User: The target is a DUF3226 domain-containing protein from Vibrio, possibly a single domain of it: MNKLMLVEGKDEVGFFKEFLRKKNIEGIRIREVGGKDKIKSELKVVLQERGIEDLETLIVVQDADNSKASALQSLKATFSNLGLPVPDSDLEFRKNGKHPFKCGFYIMPGVDEQGMLEDLLLSSCTQETVKEEAIKYIERIEELSNERNDVKKPRNMAKAKLHAYLSGLEKHKPNIGLAVKASCFNLDSNKFDGLTTFLNDA

The starting nanobody is: QVQLQESGGGLVEAGGSLRLSCLGSGLISSLFFMGWFRQAPGKEREFVASINDKEDYINYADSVKGRFTISRDNAKNTVYLQMSSLKPEDTAVYYCAGLDDSNSWVWGQGTQVTVSS

Predicted structure:
Amino acid sequence: MNKLMLVEGKDEVGFFKEFLRKKNIEGIRIREVGGKDKIKSELKVVLQERGIEDLETLIVVQDADNSKASALQSLKATFSNLGLPVPDSDLEFRKNGKHPFKCGFYIMPGVDEQGMLEDLLLSSCTQETVKEEAIKYIERIEELSNERNDVKKPRNMAKAKLHAYLSGLEKHKPNIGLAVKASCFNLDSNKFDGLTTFLNDA
Amino acid sequence: QVQLQESGGGLVEAGGSLRLSCLGSGLISSLFFMGWFRQAPGKEREFVASINDKEDYINYADSVKGRFTISRDNAKNTVYLQMSSLKPEDTAVYYCAGLDDSNSWVWGQGTQVTVSS
């Protein structure tokens, strides 16, 4: 209740809601920002909200995309500009004397230098054969797009692969939150160890 | 719309020095944070140094602390990276970058730095 986590979009809301439930981590509210270009403005809103004096923890989640290094520096620069505590790296908390709360970052997929939520989830699929076929299918479409003018490759390969995986399962999972709830991903994988520890320390 | 162009790269012997410059074609004062990144062949792009608009929050990667100095001159629309005690491991393409209020990086095209042993 006194802990706030900002996430980019609906997929992240769904994932973290179920992740927190499955890990029995309570007291963290999740807020959708609606895009990484809106992180700074949403942080300004948070700092002016009634009840800010009761906040204990503020977390921002962001994709590494093409460079974890640039994602980290963007978050650090933004927090510094707003006078917030600035962690030295992701997965750690920092407090300063100006605010009653500590701040932390999580940069998906975690240890990797590139990627996003879907890459983290693809690394933990419980249906290995279905995952392999989903990846082959999407990579085949990409290959055909290099050979044919009537085929365009998906704009986001990681999302396409994940959705193909979900489409290949016995029962339909229309979103990431329901897929996590239905154990389509192994949340006990070591890929989640850093995140689990980080959120338990929130 | 700010565009960034690096200069000052080249070949230098180990232990030597270079000064990189990053000239903006628009107001770099609109970029509240500016910095340098580098990428060696076959490696991920990594952070080198950054400086905020007030010049009172400056960061360096551990690998360059004590050897590199970042500075900015908004009147000249330029950011500098003074590199000294250069090592072969510093060989990379160096990119200038700026961060705007929309949380987006603006990138230069890069300049090659080669440090021979």
């Amino acid at each position: 209740m006194n802990k706030l986590m900002l996430v980019e979009g609906k997929d992240e809301v769904g994932f973290f809601k179920e992740f927190l439930r499955k890990k029995n981590i309570e007291g963290i509210r999740i807020r959708e920002v609606g895009g990484k270009d809106k992180i700074k403005s949403e942080l300004k809103v948070v700092l002016q909200e009634r009840g800010i004096e009761d906040l204990e923890t503020l977390i921002v989640v962001q994709d590494a995309d093409n460079s974890k290094a640039s994602a980290l520096q963007s978050l650090k620069a933004t927090f510094s500009n707003l006078g917030l505590p600035v962690p030295d790296s992701d997965l750690e908390f920092r407090k300063n004397g100006k605010h009653p709360f500590k701040c932390g970052f999580y940069i998906m997929p975690g240890v990797d230098e590139q990627g996003m939520l879907e890459d983290l989830l693809l690394s933990s699929c419980t249906q290995e054969t279905v995952k392999e076929e989903a990846i082959k299918y999407i990579e085949r479409i990409e290959e055909l797009s290099n050979e044919r003018n009537d085929v365009k490759k998906p704009r986001n390969m990681a999302k396409a692969k994940l959705h193909a995986y979900l489409s290949g399962l016995e029962k339909h999972k229309p979103n990431i939150g329901l897929a996590v709830k239905a154990s389509c991903f192994n949340l006990d994988s070591n890929k989640f160890d850093g995140l689990t520890t980080f959120l338990n320390d929130a | 719309q700010v565009q960034l162009q690096e200069s000052g790269g080249g070949l230098v012997e180990a232990g030597g020095s270079l000064r990189l410059s990053c000239l903006g074609s628009g107001l770099i004062s609109s970029l509240f944070f500016m910095g340098w990144f580098r990428q060696a062949p076959g490696k991920e792009r990594e952070f080198v140094a950054s400086i905020n608009d007030k010049e009172d929050y400056i960061n360096y990667a551990d690998s360059v602390k004590g050897r590199f100095t970042i500075s900015r001159d908004n009147a000249k629309n330029t950011v500098y990276l003074q590199m000294s005690s250069l090592k072969p491991e510093d060989t990379a393409v160096y990119y200038c970058a700026g961060l705007d209020d929309s949380n987006s990086w603006v990138w230069g095209q890069g300049t090659q730095v080669t440090v021979s042993s």

How does it sit on the target?

Advisor: It lies mainly against the target's helical stretch from Ala69 to Asn81, using all three CDR loops and framework residues Phe37, Phe47 and Trp107. CDR3 also reaches target Lys36 and Lys40, while binder Glu44 meets the target loop at Glu113 and Gln114. Numbering is sequential along each chain, with no antibody scheme. All structures and outcomes here are computed, not measured.

User: Are serine in place of Phe32, glutamate in place of Asn59 and glutamine in place of Asn103 bad news for binding?

Advisor: Neither good nor bad, by prediction, so the starting design remains our reference. Ser32 trades ring packing for a hydrogen bond to target Asn81, and Gln103 swaps some hydrogen bonds for packing on target Lys40 and Thr78. Glu59 gains a salt bridge to target Lys76, while binder Asp101 loses its bridge to Lys40. Gains and losses may cancel.

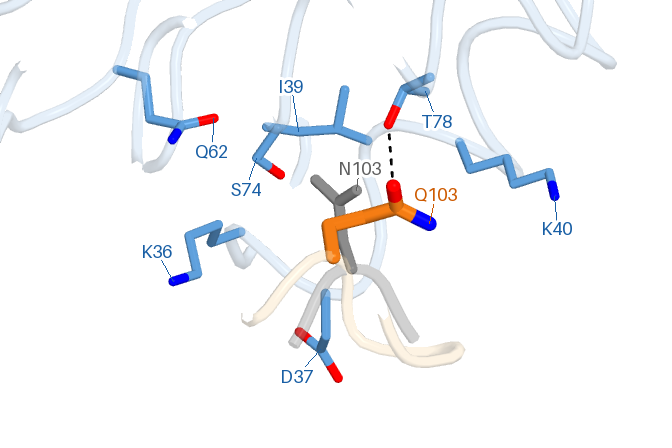
Glutamine in place of Asn103 near target Lys36, Lys40, Ser74 and Thr78, with the old side chain gray, the new orange and the target blue. Each close-up shows one of several predicted models, with close polar atoms joined by dashes; the discussion ignores those that don't recur across predictions.

User: What happens with valine in place of Phe32?

Advisor: Predicted binding decreases sharply. The CDR1 ring rests on target Ala77, Thr78 and Asn81, whereas the mutant cannot be placed reliably. Valine's branching next to the backbone may fit poorly here.

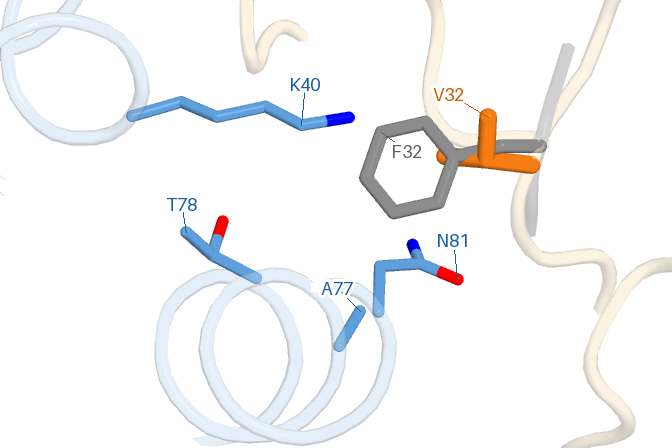
Valine in place of Phe32, beside target Ala77, Thr78 and Asn81.

User: What's the verdict on aspartate in place of Tyr57, phenylalanine in place of Leu99 and threonine in place of Ser102?

Advisor: Unfavourable, with weaker predicted binding. In CDR2, Asp57 hydrogen-bonds to target Ser80, where tyrosine packed. Phe99 still meets target Ser74, and Thr102 still only grazes target Asp37. Losing the tyrosine ring may matter, but no mutation is isolated.

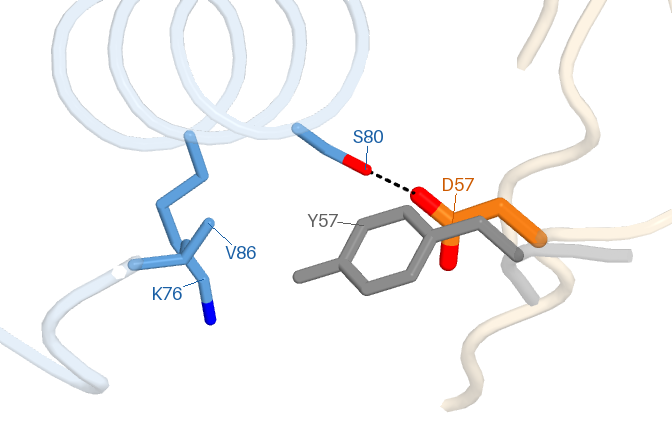
Aspartate in place of Tyr57, near target Lys76, Ser80 and Val86.

User: Does the mutant with glycine in place of Phe33 lose affinity?

Advisor: Yes, a large loss is predicted, with no dependable pose. Glycine removes the CDR1 ring covering target Ala77 and may also loosen the loop.

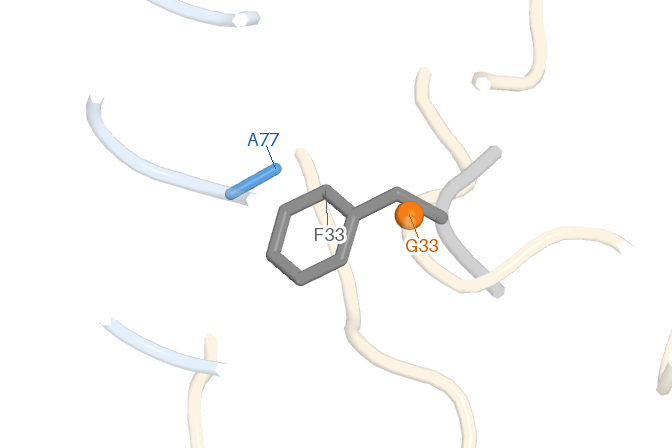
Glycine in place of Phe33, beside target Ala77.

User: Is binding lower or higher with glutamate in place of Ser30, lysine in place of Ser102 and arginine in place of Ser104?

Advisor: Higher, as modelled, and this mutant becomes the reference. Positions 30 and 104 make no lasting target contact before or after. Lys102 in CDR3 brushes target Lys36 and Asp37. Attraction to that aspartate is plausible, but the contacts do not establish a cause.

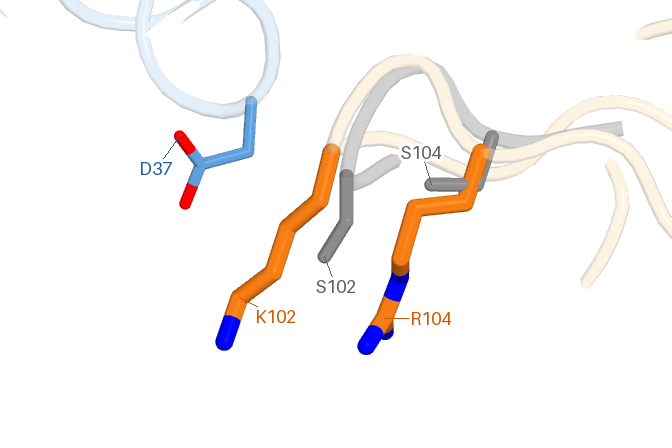
Lysine in place of Ser102 and arginine in place of Ser104, with target Asp37.

User: Is serine in place of Asp101 bad news?

Advisor: Yes, very bad news for predicted binding. The CDR3 salt bridge to target Lys40 gives way to a faint touch, though binder Asn103 gains a hydrogen bond to target Thr78. The charge probably matters, but the first mutant loses this bridge without net harm, so aspartate may also support the loop.

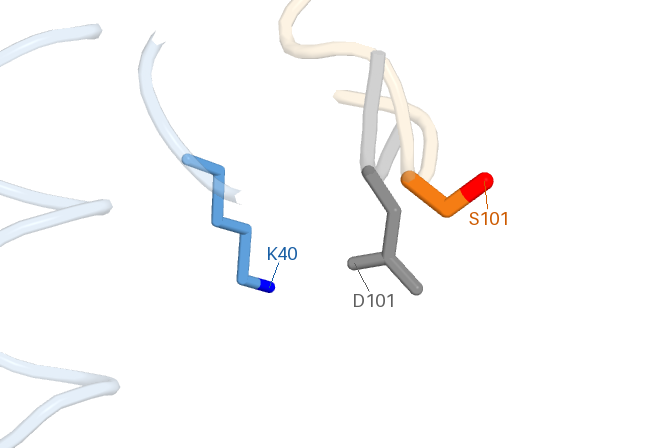
Serine in place of Asp101, beside target Lys40.

User: What happens with tyrosine in place of Phe32, tyrosine in place of Leu99 and isoleucine in place of Asn103?

Advisor: Computed binding falls steeply, and no trustworthy pose emerges. Isoleucine's side chain cannot reproduce the reference's hydrogen bonds to target Gln62, Ser74 and the Lys36 backbone, and the tyrosines may crowd the helix. Any of the three could be responsible.

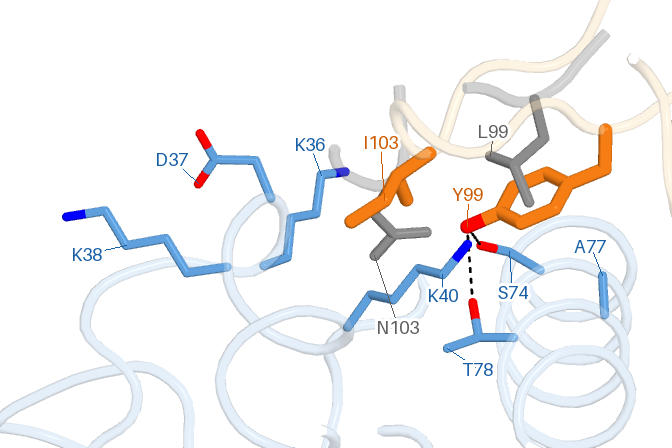
Isoleucine in place of Asn103 and tyrosine in place of Leu99, near target Lys36, Ser74 and Thr78.

User: What's the verdict on phenylalanine in place of Leu31?

Advisor: Favourable: predicted binding improves, and the mutation joins the reference. Neither side chain touches the target consistently, so contacts do not explain it. The ring might steady CDR1.

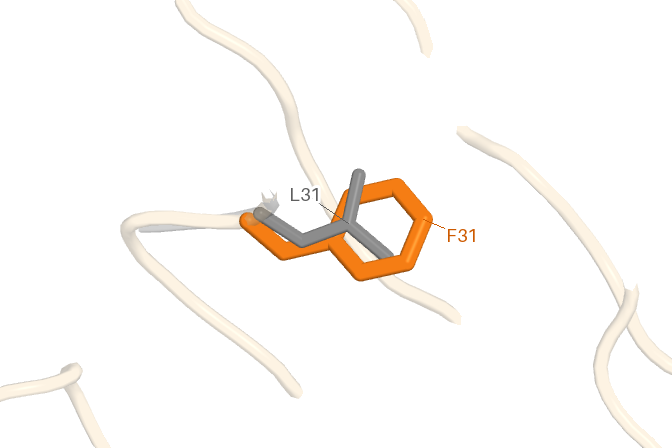
Phenylalanine in place of Leu31, with no target residue close enough to draw.

User: Does glycine in place of Ser50 cost affinity?

Advisor: No, it gains predicted affinity and is carried forward. Serine's marginal contact with target Gln73 disappears, and binder Asn59 now hydrogen-bonds to that glutamine. Removing a CDR2 side chain may give the pair room to meet.

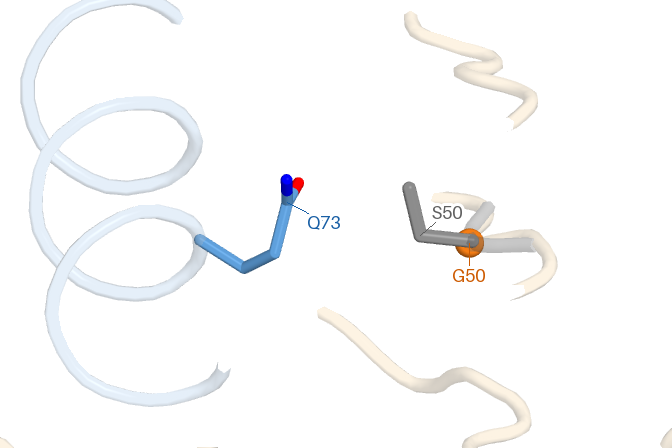
Glycine in place of Ser50, near target Gln73.

User: Is binding lower or higher with asparagine in place of Trp105?

Advisor: Lower, by prediction. This CDR3 tryptophan lies across target Ser70, Gln73 and Ser74 and hydrogen-bonds to the Ser70 backbone. Asparagine offers only a bond to Ser74, while binder Asn103 loses its own bond there. The broad ring is probably missed.

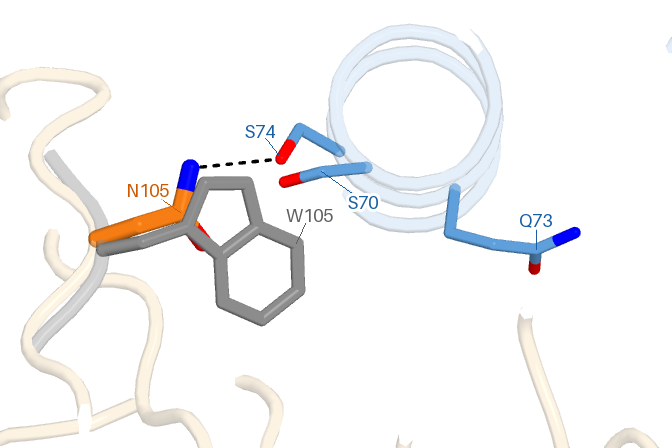
Asparagine in place of Trp105, beside target Ser70, Gln73 and Ser74.

User: Is glutamine in place of Asn59 bad news?

Advisor: No, predicted binding is about the same, and the reference keeps asparagine. The longer amide hydrogen-bonds to target Lys76 instead of Gln73, and binder Tyr57 picks up contact with target Ala77, apparently an even exchange.

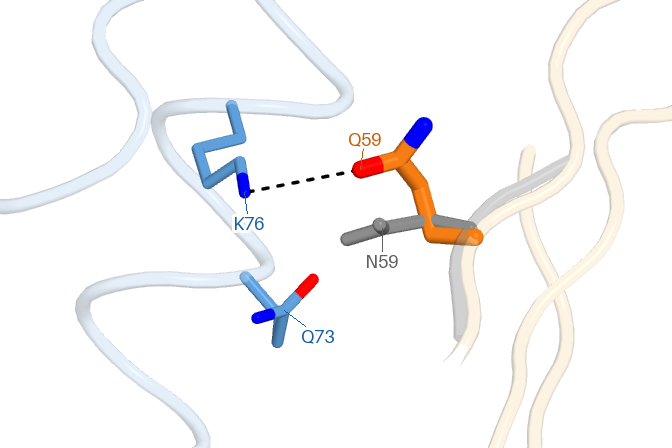
Glutamine in place of Asn59, near target Gln73 and Lys76.

User: What happens with histidine in place of Trp105?

Advisor: Binding is expected to decrease. Histidine hydrogen-bonds to target Ser70 but loses the packing across Ser70, Gln73 and Ser74. As with asparagine, a hydrogen bond alone seems a poor substitute for tryptophan's surface.

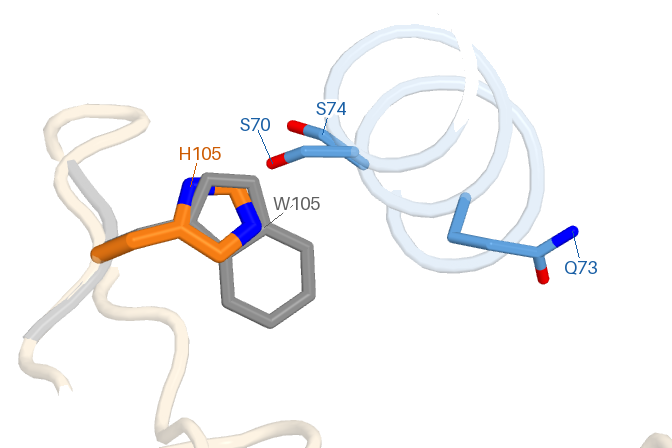
Histidine in place of Trp105, beside target Ser70, Gln73 and Ser74.

User: What's the verdict on leucine in place of Phe32?

Advisor: Neutral. Modelled binding is essentially unchanged, and the reference stands. Leucine keeps contact with target Ala77 but gives up Thr78 and Asn81, and binder Asp101 loses its salt bridge. Leucine branches farther from the backbone than valine, which may explain why it is tolerated.

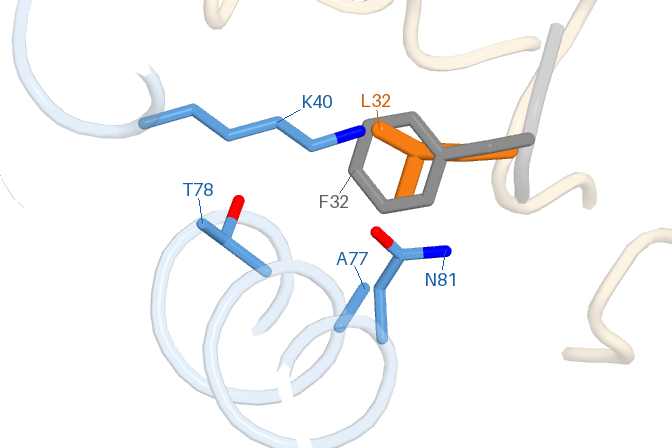
Leucine in place of Phe32, near target Lys40, Ala77, Thr78 and Asn81.

User: Does the mutant with proline in place of Phe32, aspartate in place of Tyr57 and isoleucine in place of Leu99 lose affinity?

Advisor: Yes, predicted affinity drops greatly, and its placement is uncertain. Two rings that cover target Ala77, Thr78, Ser80 and Asn81 are gone, and proline may distort CDR1, though the three effects cannot be separated.

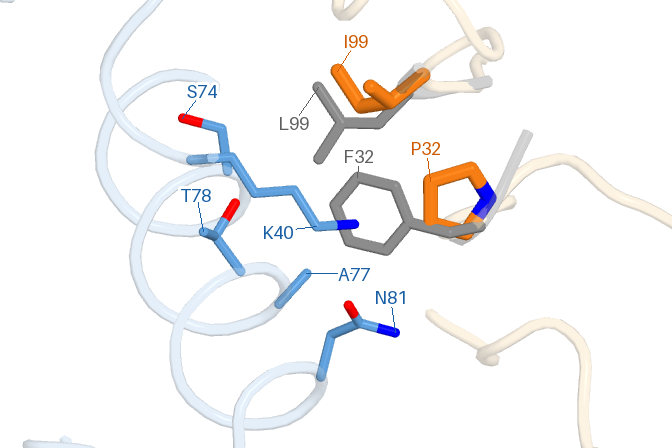
Proline in place of Phe32 and isoleucine in place of Leu99, overlaid on the reference pose near target Ser74, Ala77 and Thr78.

User: Is binding lower or higher with isoleucine in place of Phe32, valine in place of Phe33 and glutamine in place of Leu99?

Advisor: Much lower, as computed. Ile32 only skims the target, Val33 meets target Gln73 instead of Ala77, and Gln99 hydrogen-bonds to target Ser74 where leucine packed. The binder shifts, and its Phe37 loses hold of the helix while Phe47 gains contacts there. Together, the replaced side chains may hold the pose.

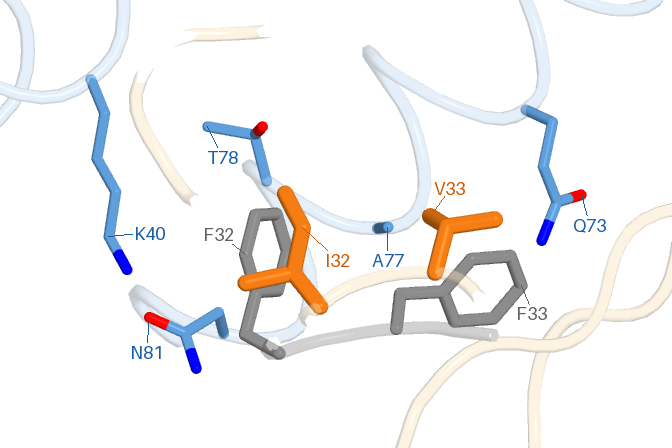
Isoleucine in place of Phe32 and valine in place of Phe33, near target Gln73, Ala77 and Thr78.

User: Are leucine in place of Phe32, arginine in place of Tyr57 and tyrosine in place of Asp101 bad news?

Advisor: Yes, predicted binding is far weaker, with no convincing pose. Leucine alone is tolerated, which points toward the lost charge facing target Lys40, the lost ring against target Ser80, or the combination.

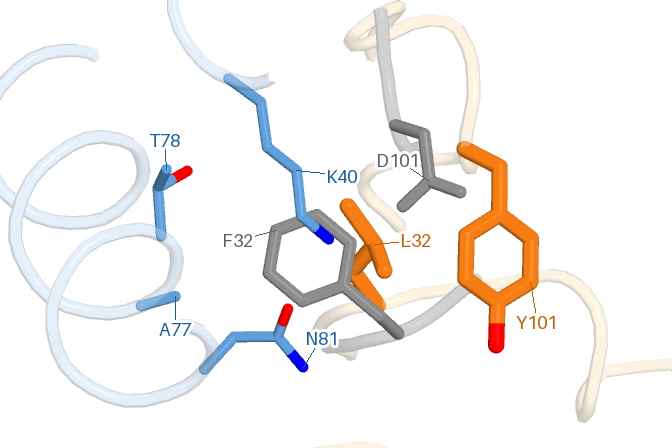
Leucine in place of Phe32 and tyrosine in place of Asp101, overlaid on the reference pose near target Lys40 and Ala77.

User: Which design comes out best, and what does this target want?

Advisor: The best carries Glu30, Phe31, Gly50, Lys102 and Arg104. It is predicted to bind far better than the start, with a confidently modelled interface: QVQLQESGGGLVEAGGSLRLSCLGSGLISEFFFMGWFRQAPGKEREFVAGINDKEDYINYADSVKGRFTISRDNAKNTVYLQMSSLKPEDTAVYYCAGLDDKNRWVWGQGTQVTVSS

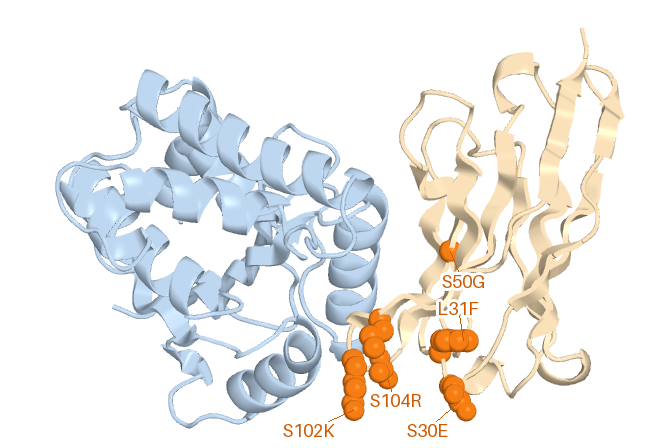
The final complex, with the target pale blue, the binder pale orange and the changed side chains as orange spheres.

The predictions favour aromatic cover over the target helix, especially binder Phe33 on Ala77 and Trp105 across Ser70, Gln73 and Ser74. They also favour phenylalanine or leucine at binder position 32, aspartate at 101 facing target Lys40, and either amide at 59. Binder Tyr57, Leu99 and Asn103 seem worth keeping, though they change only in combinations, and the framework contacts are untested.

The predicted gains come from around this core: phenylalanine at 31, glycine at 50, and the three charged residues as a group. The predictions argue against valine at 32, glycine at 33, serine at 101 and smaller polar side chains at 105.